# A minibinder meets a PITH domain

The target is a PITH domain-containing protein from Bryopsida: MATTATPATTAAPVQLPLGQVDLADCIEWQSVECLNENSLHTSVNALKQGYREDNGLYLESDADEQLLLYIPFNQVVKLHSLIIRGPPEEGPRTLKLFANRPNMGFSNVTDFPPNDTVIASLENLEGKPIPLKYVKFQSVRSLTLFVEDNQGGGEVTQLQKLAIVGSTVETTNMKDLKKISENEG

We start from this 66-residue minibinder: QSEADLAELRQIIEQLRRALEEAEQGRNTADPDEIQRRVDRFPGDSPEQRRLMADVRQFLFKLRAQ

Predicted structure:
């Protein structure tokens, strides 16, 4: 019997916690920046693919292992977790997150405490969500993500997918709160 | 020599950061072409130098967009 359904995707959709979504539609794409990206393997390859998986599309570092991504949102959001994919040696390891700090560069990334520092596991590189300190990301208009090093300690870092999981500040609720007098300003 | 180059790049970055802050207030206090010429003289010999040069390029891009 050869009646096979279309093969299931090998990358099953990631199950998201109740009330959490992929924030890709909230990203202000024309304003995304990435320092130290390889010009042939830019940040768009990792960020704009959504649930798509394409082995030929990845972000790669250029001068050394470090990457600094600036990801502005078109509305205030809450950040819950990151979902990444990357190879087991070139994939990110240490990621430092900064909320609402535009215009960061390698020259000043150590001048500010990050809102969160996370260490990606090999399971995270296969899509297991990386939880963030949710209380630190309740009113975010931009995320600066510093990839400080990679799993293997080499000079090249690759990121095949980066998804930012979170929620919008409920605009109906916020609009209702602003119409109630407590939001006079 | 390399240490002096890094120090000069950090000085350029500080100049650019200040210029961006002032441009946000409607003031033009920097000549981006002069700054570009200074940066063009750096050979990019080390990863740290190349990272700082990437900072400079991004800040110059933003300043020119003002």
């Amino acid at each position: 019997m050869a009646t096979t359904a279309t093969p299931a995707t090998t990358a099953a959709p990631v199950q998201l916690p109740l009330g959490q979504v992929d924030l890709a539609d909230c990203i202000e794409w024309q304003s995304v920046e990435c320092l130290n990206e390889n010009s042939l393997h830019t940040s768009v390859n990792a960020l704009k693919q959504g649930y798509r998986e394409d082995n030929g599309l990845y972000l790669e570092s250029d001068a050394d292992e470090q990457l600094l991504l600036y990801i502005p949102f078109n509305q205030v959001v809450k950040l819950h977790s990151l979902i990444i994919r990357g190879p087991p040696e070139e994939g990110p390891r240490t990621l430092k997150l900064f909320a609402n700090r535009p215009n960061m560069g390698f020259s000043n990334v150590t001048d500010f405490p990050p809102n969160d520092t996370v260490i990606a596991s090999l399971e995270n590189l296969e899509g297991k969500p990386i939880p963030l300190k949710y209380v630190k990301f309740q009113s975010v208009r931009s995320l600066t993500l510093f990839v400080e090093d990679n799993q293997g300690g080499g000079e090249v870092t690759q990121l095949q997918k980066l998804a930012i999981v979170g929620s919008t500040v409920e605009t109906t609720n916020m609009k209702d709160l602003k119409k109630i007098s407590e939001n006079e300003g | 020599q390399s240490e002096a180059d890094l120090a000069e790049l950090r000085q350029i970055i500080e100049q650019l950061r200040r210029a961006l802050e002032e441009a946000e207030q409607g003031r033009n206090t920097a000549d981006p072409d002069e700054i570009q010429r200074r940066v063009d003289r750096f050979p990019g010999d080390s990863p740290e130098q190349r990272r700082l040069m990437a900072d400079v390029r991004q800040f110059l891009f933003k300043l020119r967009a003002q």

The target site combines strand residues, including E33 and L35, with loops. One loop carries acidic D62 and D64, and another runs from P102 to N108. The binder lays helix 3 across this surface, with its D55 hydrogen-bonded to target F106 and S107, while helix 1 reaches target S107 and N108.

All the structures and binding outcomes we discuss are computed, and none is measured. Each candidate is built on the best design so far, which we call the baseline.

## Helix 3 and the strands

We begin with Q58M. The binder's glutamine hydrogen-bonds to target E33 and rests against both E33 and L35. The candidate comes out ahead in the prediction and becomes the baseline. Methionine keeps the packing without the hydrogen bond, which suggests that nonpolar contact beside L35 matters more here.

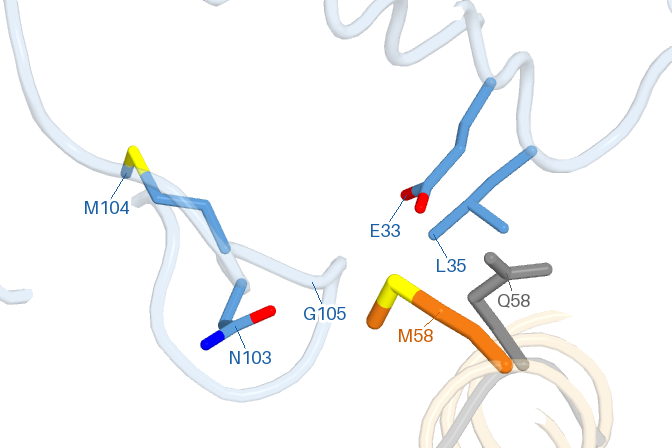
Q58M beside target E33 and L35, with the old side chain gray, the new one orange and target residues blue. In every panel, a dashed line is a polar contact in that particular model; the text follows the consensus of the predictions, so the two can differ.

Next, F61R replaces a phenylalanine that has no lasting contact with the target. This substitution is predicted to improve binding, so we keep it. Arginine forms a salt bridge with target E33, while binder K62 loses its own. Position 61 may be the better place from which to pair with that acid.

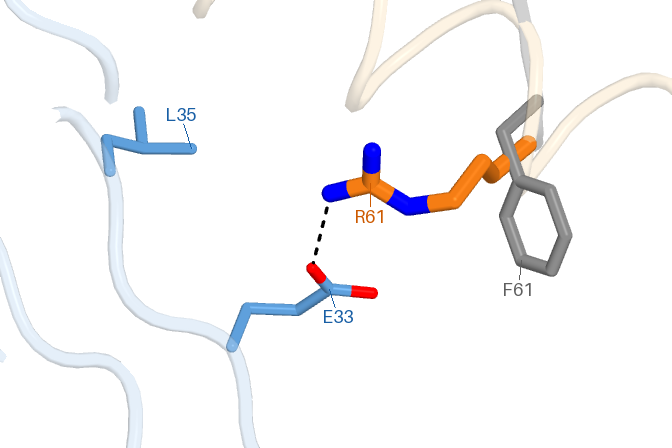
F61R with target E33 and L35.

## Contacts with the loops

On helix 1, I13L changes an isoleucine that sits against target S107. The candidate comes out far behind in the prediction and is dropped. The binder can no longer be placed reliably, so contacts offer no explanation. Because these side chains are isomers, the fit may depend on isoleucine's branching.

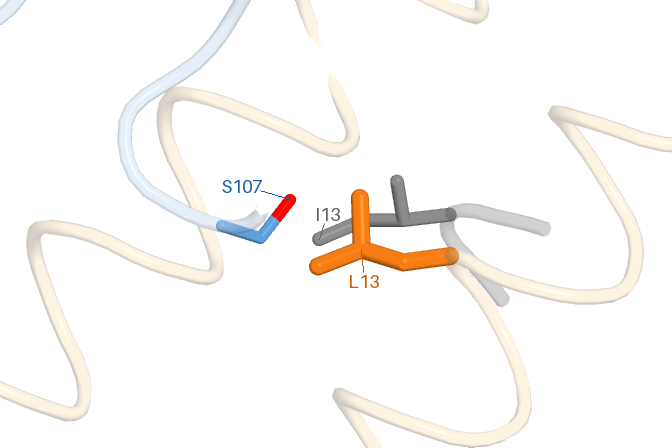
I13L with target S107.

P47W/R61N alters both a proline touching target A63 and D64 and the arginine paired with target E33. The pair is predicted to be strongly deleterious, and the baseline stands. Again, no dependable bound arrangement emerges. Tryptophan may crowd the loop, and asparagine cannot form the salt bridge, but we cannot separate their effects.

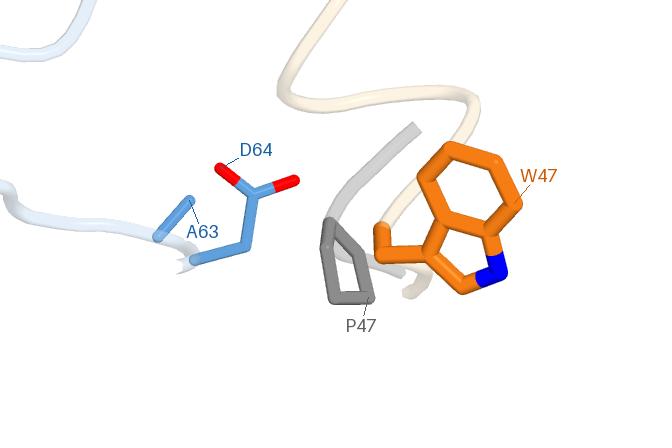
P47W with target A63 and D64.

With R50P, we replace an arginine that leans on target A63. This is predicted to impair binding severely, and we discard it. Proline only grazes A63. Binder R51 gains a hydrogen bond to target Q66, but binder P47 loses its packing and binder R17 its hydrogen bond to target N108. Lacking a backbone amide hydrogen, proline probably distorts helix 3.

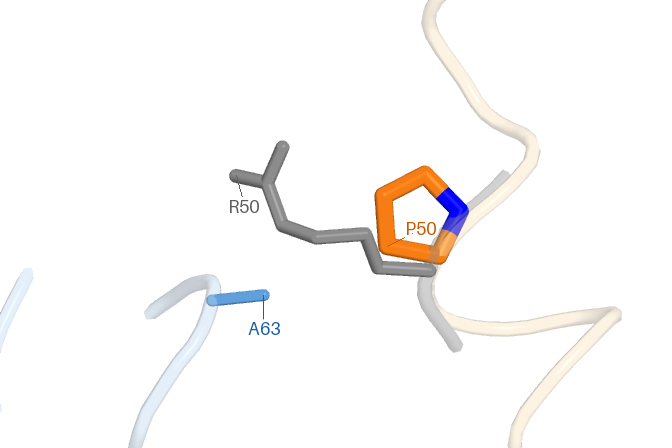
R50P with target A63.

I12M/F59L changes an isoleucine with no persistent target contact and a phenylalanine lying against target N103. Together they are predicted to be beneficial, and both enter the baseline. M12 still has no steady partner, and L59 just brushes N103.

Elsewhere, binder R61 gains packing on target E33, and binder K62 hydrogen-bonds to the backbone of target P102, while binder R17 and R51 give up some contacts. The binder may settle a little differently, though neither substitution can take the credit alone.

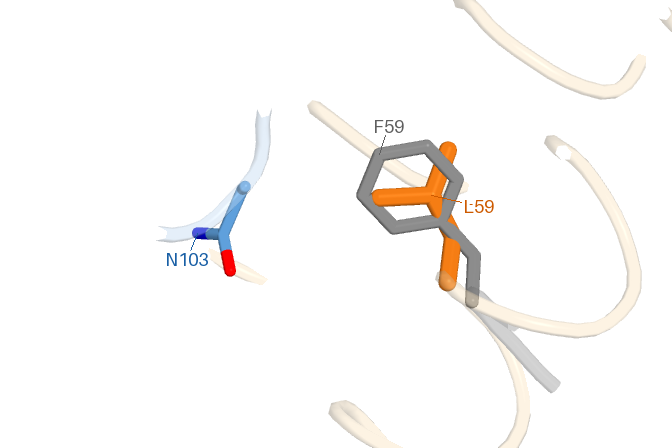
F59L with target N103.

## The L35 patch and its neighboring loop

M58S shortens the methionine that covers target E33 and L35. In the prediction this candidate comes out behind, so methionine stays. Serine hydrogen-bonds to E33 and still touches L35, and binder R17 regains a hydrogen bond to target S107. However, neither binder position 58 nor 61 now packs against E33. Polar bonds seem a poor exchange for that coverage.

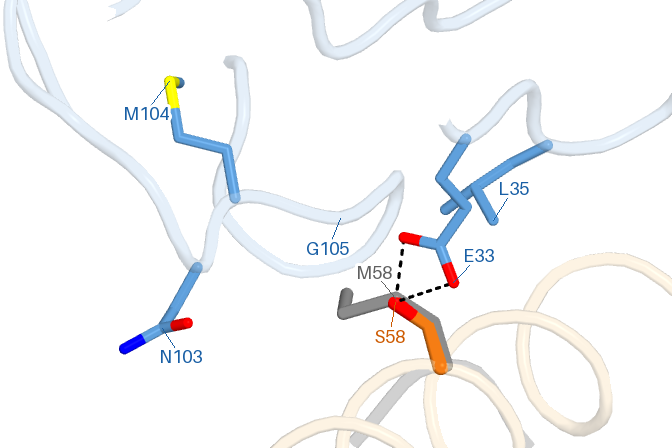
M58S with target E33, L35 and N103 through G105.

Now consider R17Y/L52F. The arginine hydrogen-bonds to target N108 and the N103 backbone, and the leucine contacts target S107. The combination is predicted to impair binding and is set aside. Tyrosine preserves those hydrogen bonds and adds packing on N103, while phenylalanine still meets S107. Binder R61 loses its packing on target E33, so the larger rings may shift the binder, but we cannot tell which is responsible.

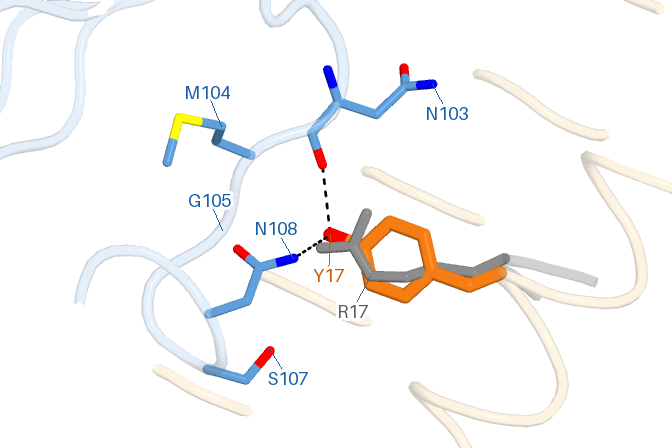
R17Y with the target loop containing N103, S107 and N108.

## Along helix 3, between target D64 and E33

R51K replaces an arginine that forms a salt bridge with target D64 and touches target F106. Lysine comes out ahead in the prediction and is carried forward. It retains those interactions, adds packing on D64 and hydrogen-bonds to target Q66. Its smaller charged tip may fit more neatly among these residues.

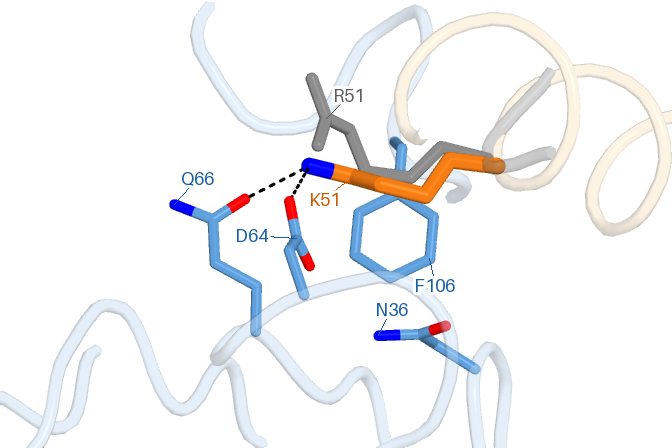
R51K with target N36, D64, Q66 and F106.

M58K puts lysine where methionine lies against target E33 and L35. The substitution is predicted to be strongly deleterious, and we keep methionine. Lysine maintains the packing and even hydrogen-bonds to the backbone of target P102 and M104. Binder K62 gains packing on target N103, while binder R50 loses a salt bridge that the baseline makes with target D62. Partly burying a charge probably costs more than the new bonds repay.

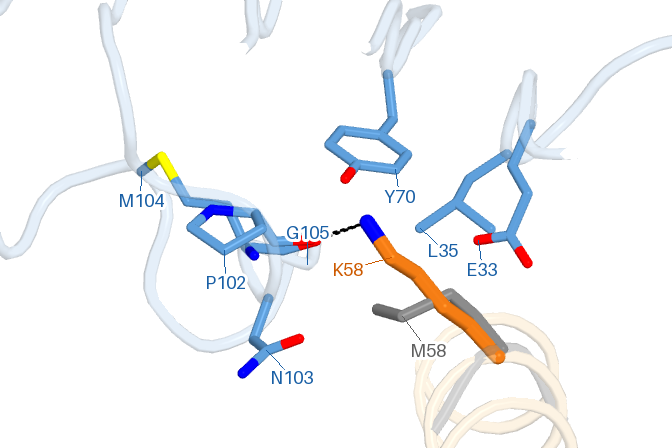
M58K with target E33, L35, P102 and M104.

K51L removes the lysine that engages target D64, Q66 and F106. The change is predicted to be neutral, leaving the baseline as it is. Leucine gives up the salt bridge and hydrogen bond and nestles against target N36 and F106. Nonpolar packing can apparently stand in for the charge pairing.

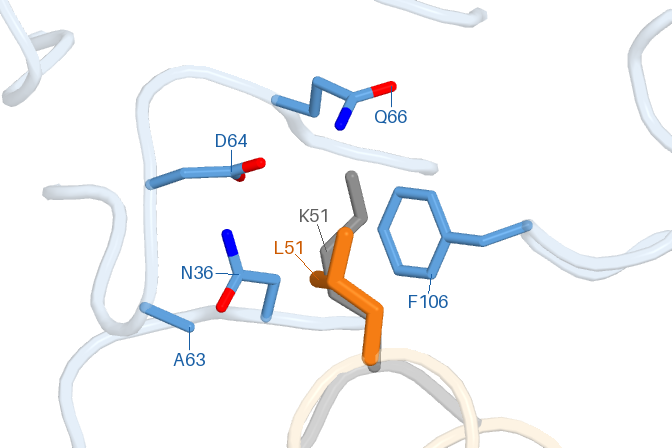
K51L with target N36, D64, Q66 and F106.

In K62V, the outgoing lysine hydrogen-bonds to target N103 and the P102 backbone. This candidate comes out about level in the prediction and is not adopted. Valine packs against N103, as binder M58 now does too, which may offset the lost bonds.

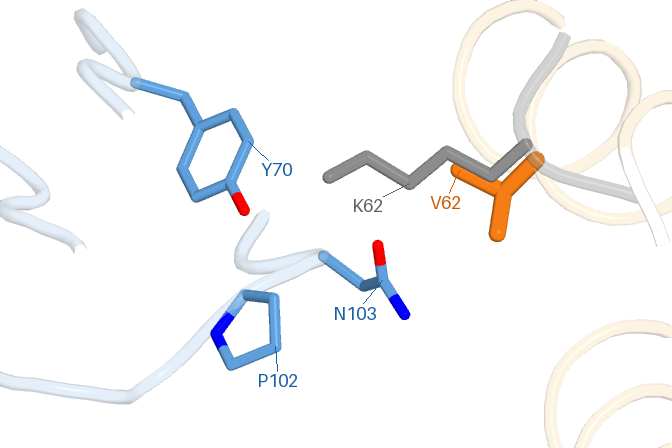
K62V with target Y70, P102 and N103.

A54I enlarges an alanine that scarcely reaches target L35. Predicted binding is essentially unchanged, so alanine remains. Isoleucine contacts target L35 and N36, and other interactions rearrange. Among them, binder K62 trades its bond to target P102 for a salt bridge with E33, and binder R50 loses its bridge to target D62. Gains and losses plausibly cancel.

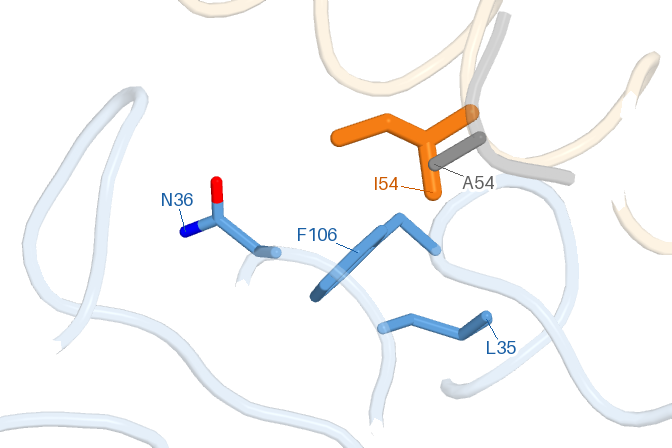
A54I with target L35, N36 and F106.

K51E reverses the charge of the lysine that pairs with target D64 and contacts Q66 and F106. It comes out far behind in the prediction and is rejected. Glutamate still touches F106, but its negative charge lies near D64, making repulsion the likely cause. The salt bridge from binder R50 to target D62 also disappears.

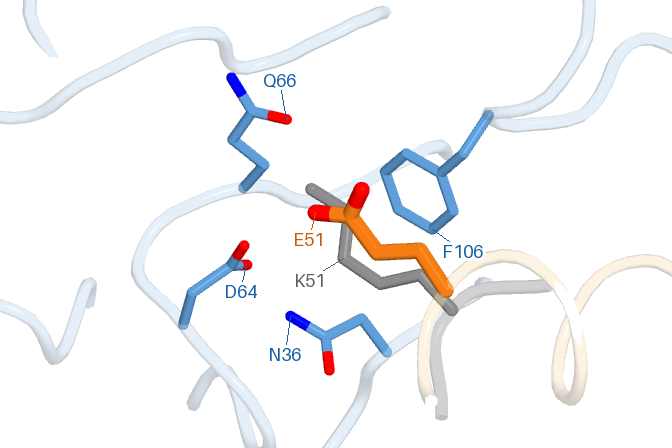
K51E with target D64, Q66 and F106.

K51Y puts an aromatic ring in place of that same lysine beside target D64, Q66 and F106. This is predicted to impair binding, and lysine stays. Tyrosine packs against target N36, D64 and F106 and hydrogen-bonds to D64 and Q66. Yet binder I13 loses contact with target S107, and binder P47 with target A63. Since leucine manages without a salt bridge, the likelier problem is the ring's bulk nudging the binder out of place.

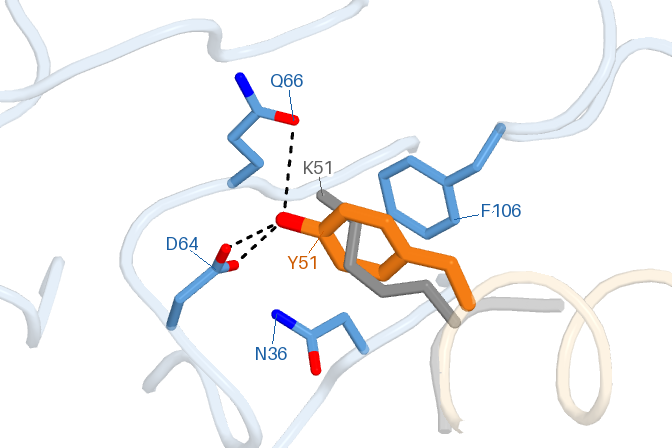
K51Y with target N36, D64, Q66 and F106.

## The whole interface

The best design carries I12M/R51K/Q58M/F59L/F61R. It comes out far ahead of the start in the prediction, with a confidently modelled interface.

Here is its sequence: QSEADLAELRQMIEQLRRALEEAEQGRNTADPDEIQRRVDRFPGDSPEQRKLMADVRMLLRKLRAQ

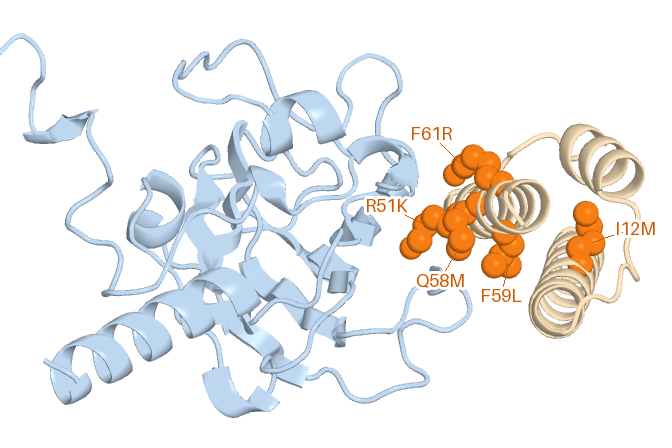
The final complex, with the target pale blue, the binder pale orange and side chains that differ from the start as orange spheres.

So what does this target want? Helix 3 carries most of the interface, and the predictions favor a long, uncharged methionine at binder position 58 over target E33 and L35, with arginine at 61 pairing with E33. At binder position 51, they favor lysine beside target D64 and F106, though leucine does about as well. Binder M12 and L59 are supported only as a pair, and positions 54 and 62 tolerate the branched nonpolar residues tried.

The favored design also retains I13, P47, R50 and D55, although D55, with its hydrogen bonds to the target loop, is never varied. The predictions argue against leucine at 13, proline at 50, glutamate or tyrosine at 51, serine or lysine at 58, and the pairs P47W/R61N and R17Y/L52F. Overall, they favor side chains whose size and charge suit their surroundings over those that merely add hydrogen bonds.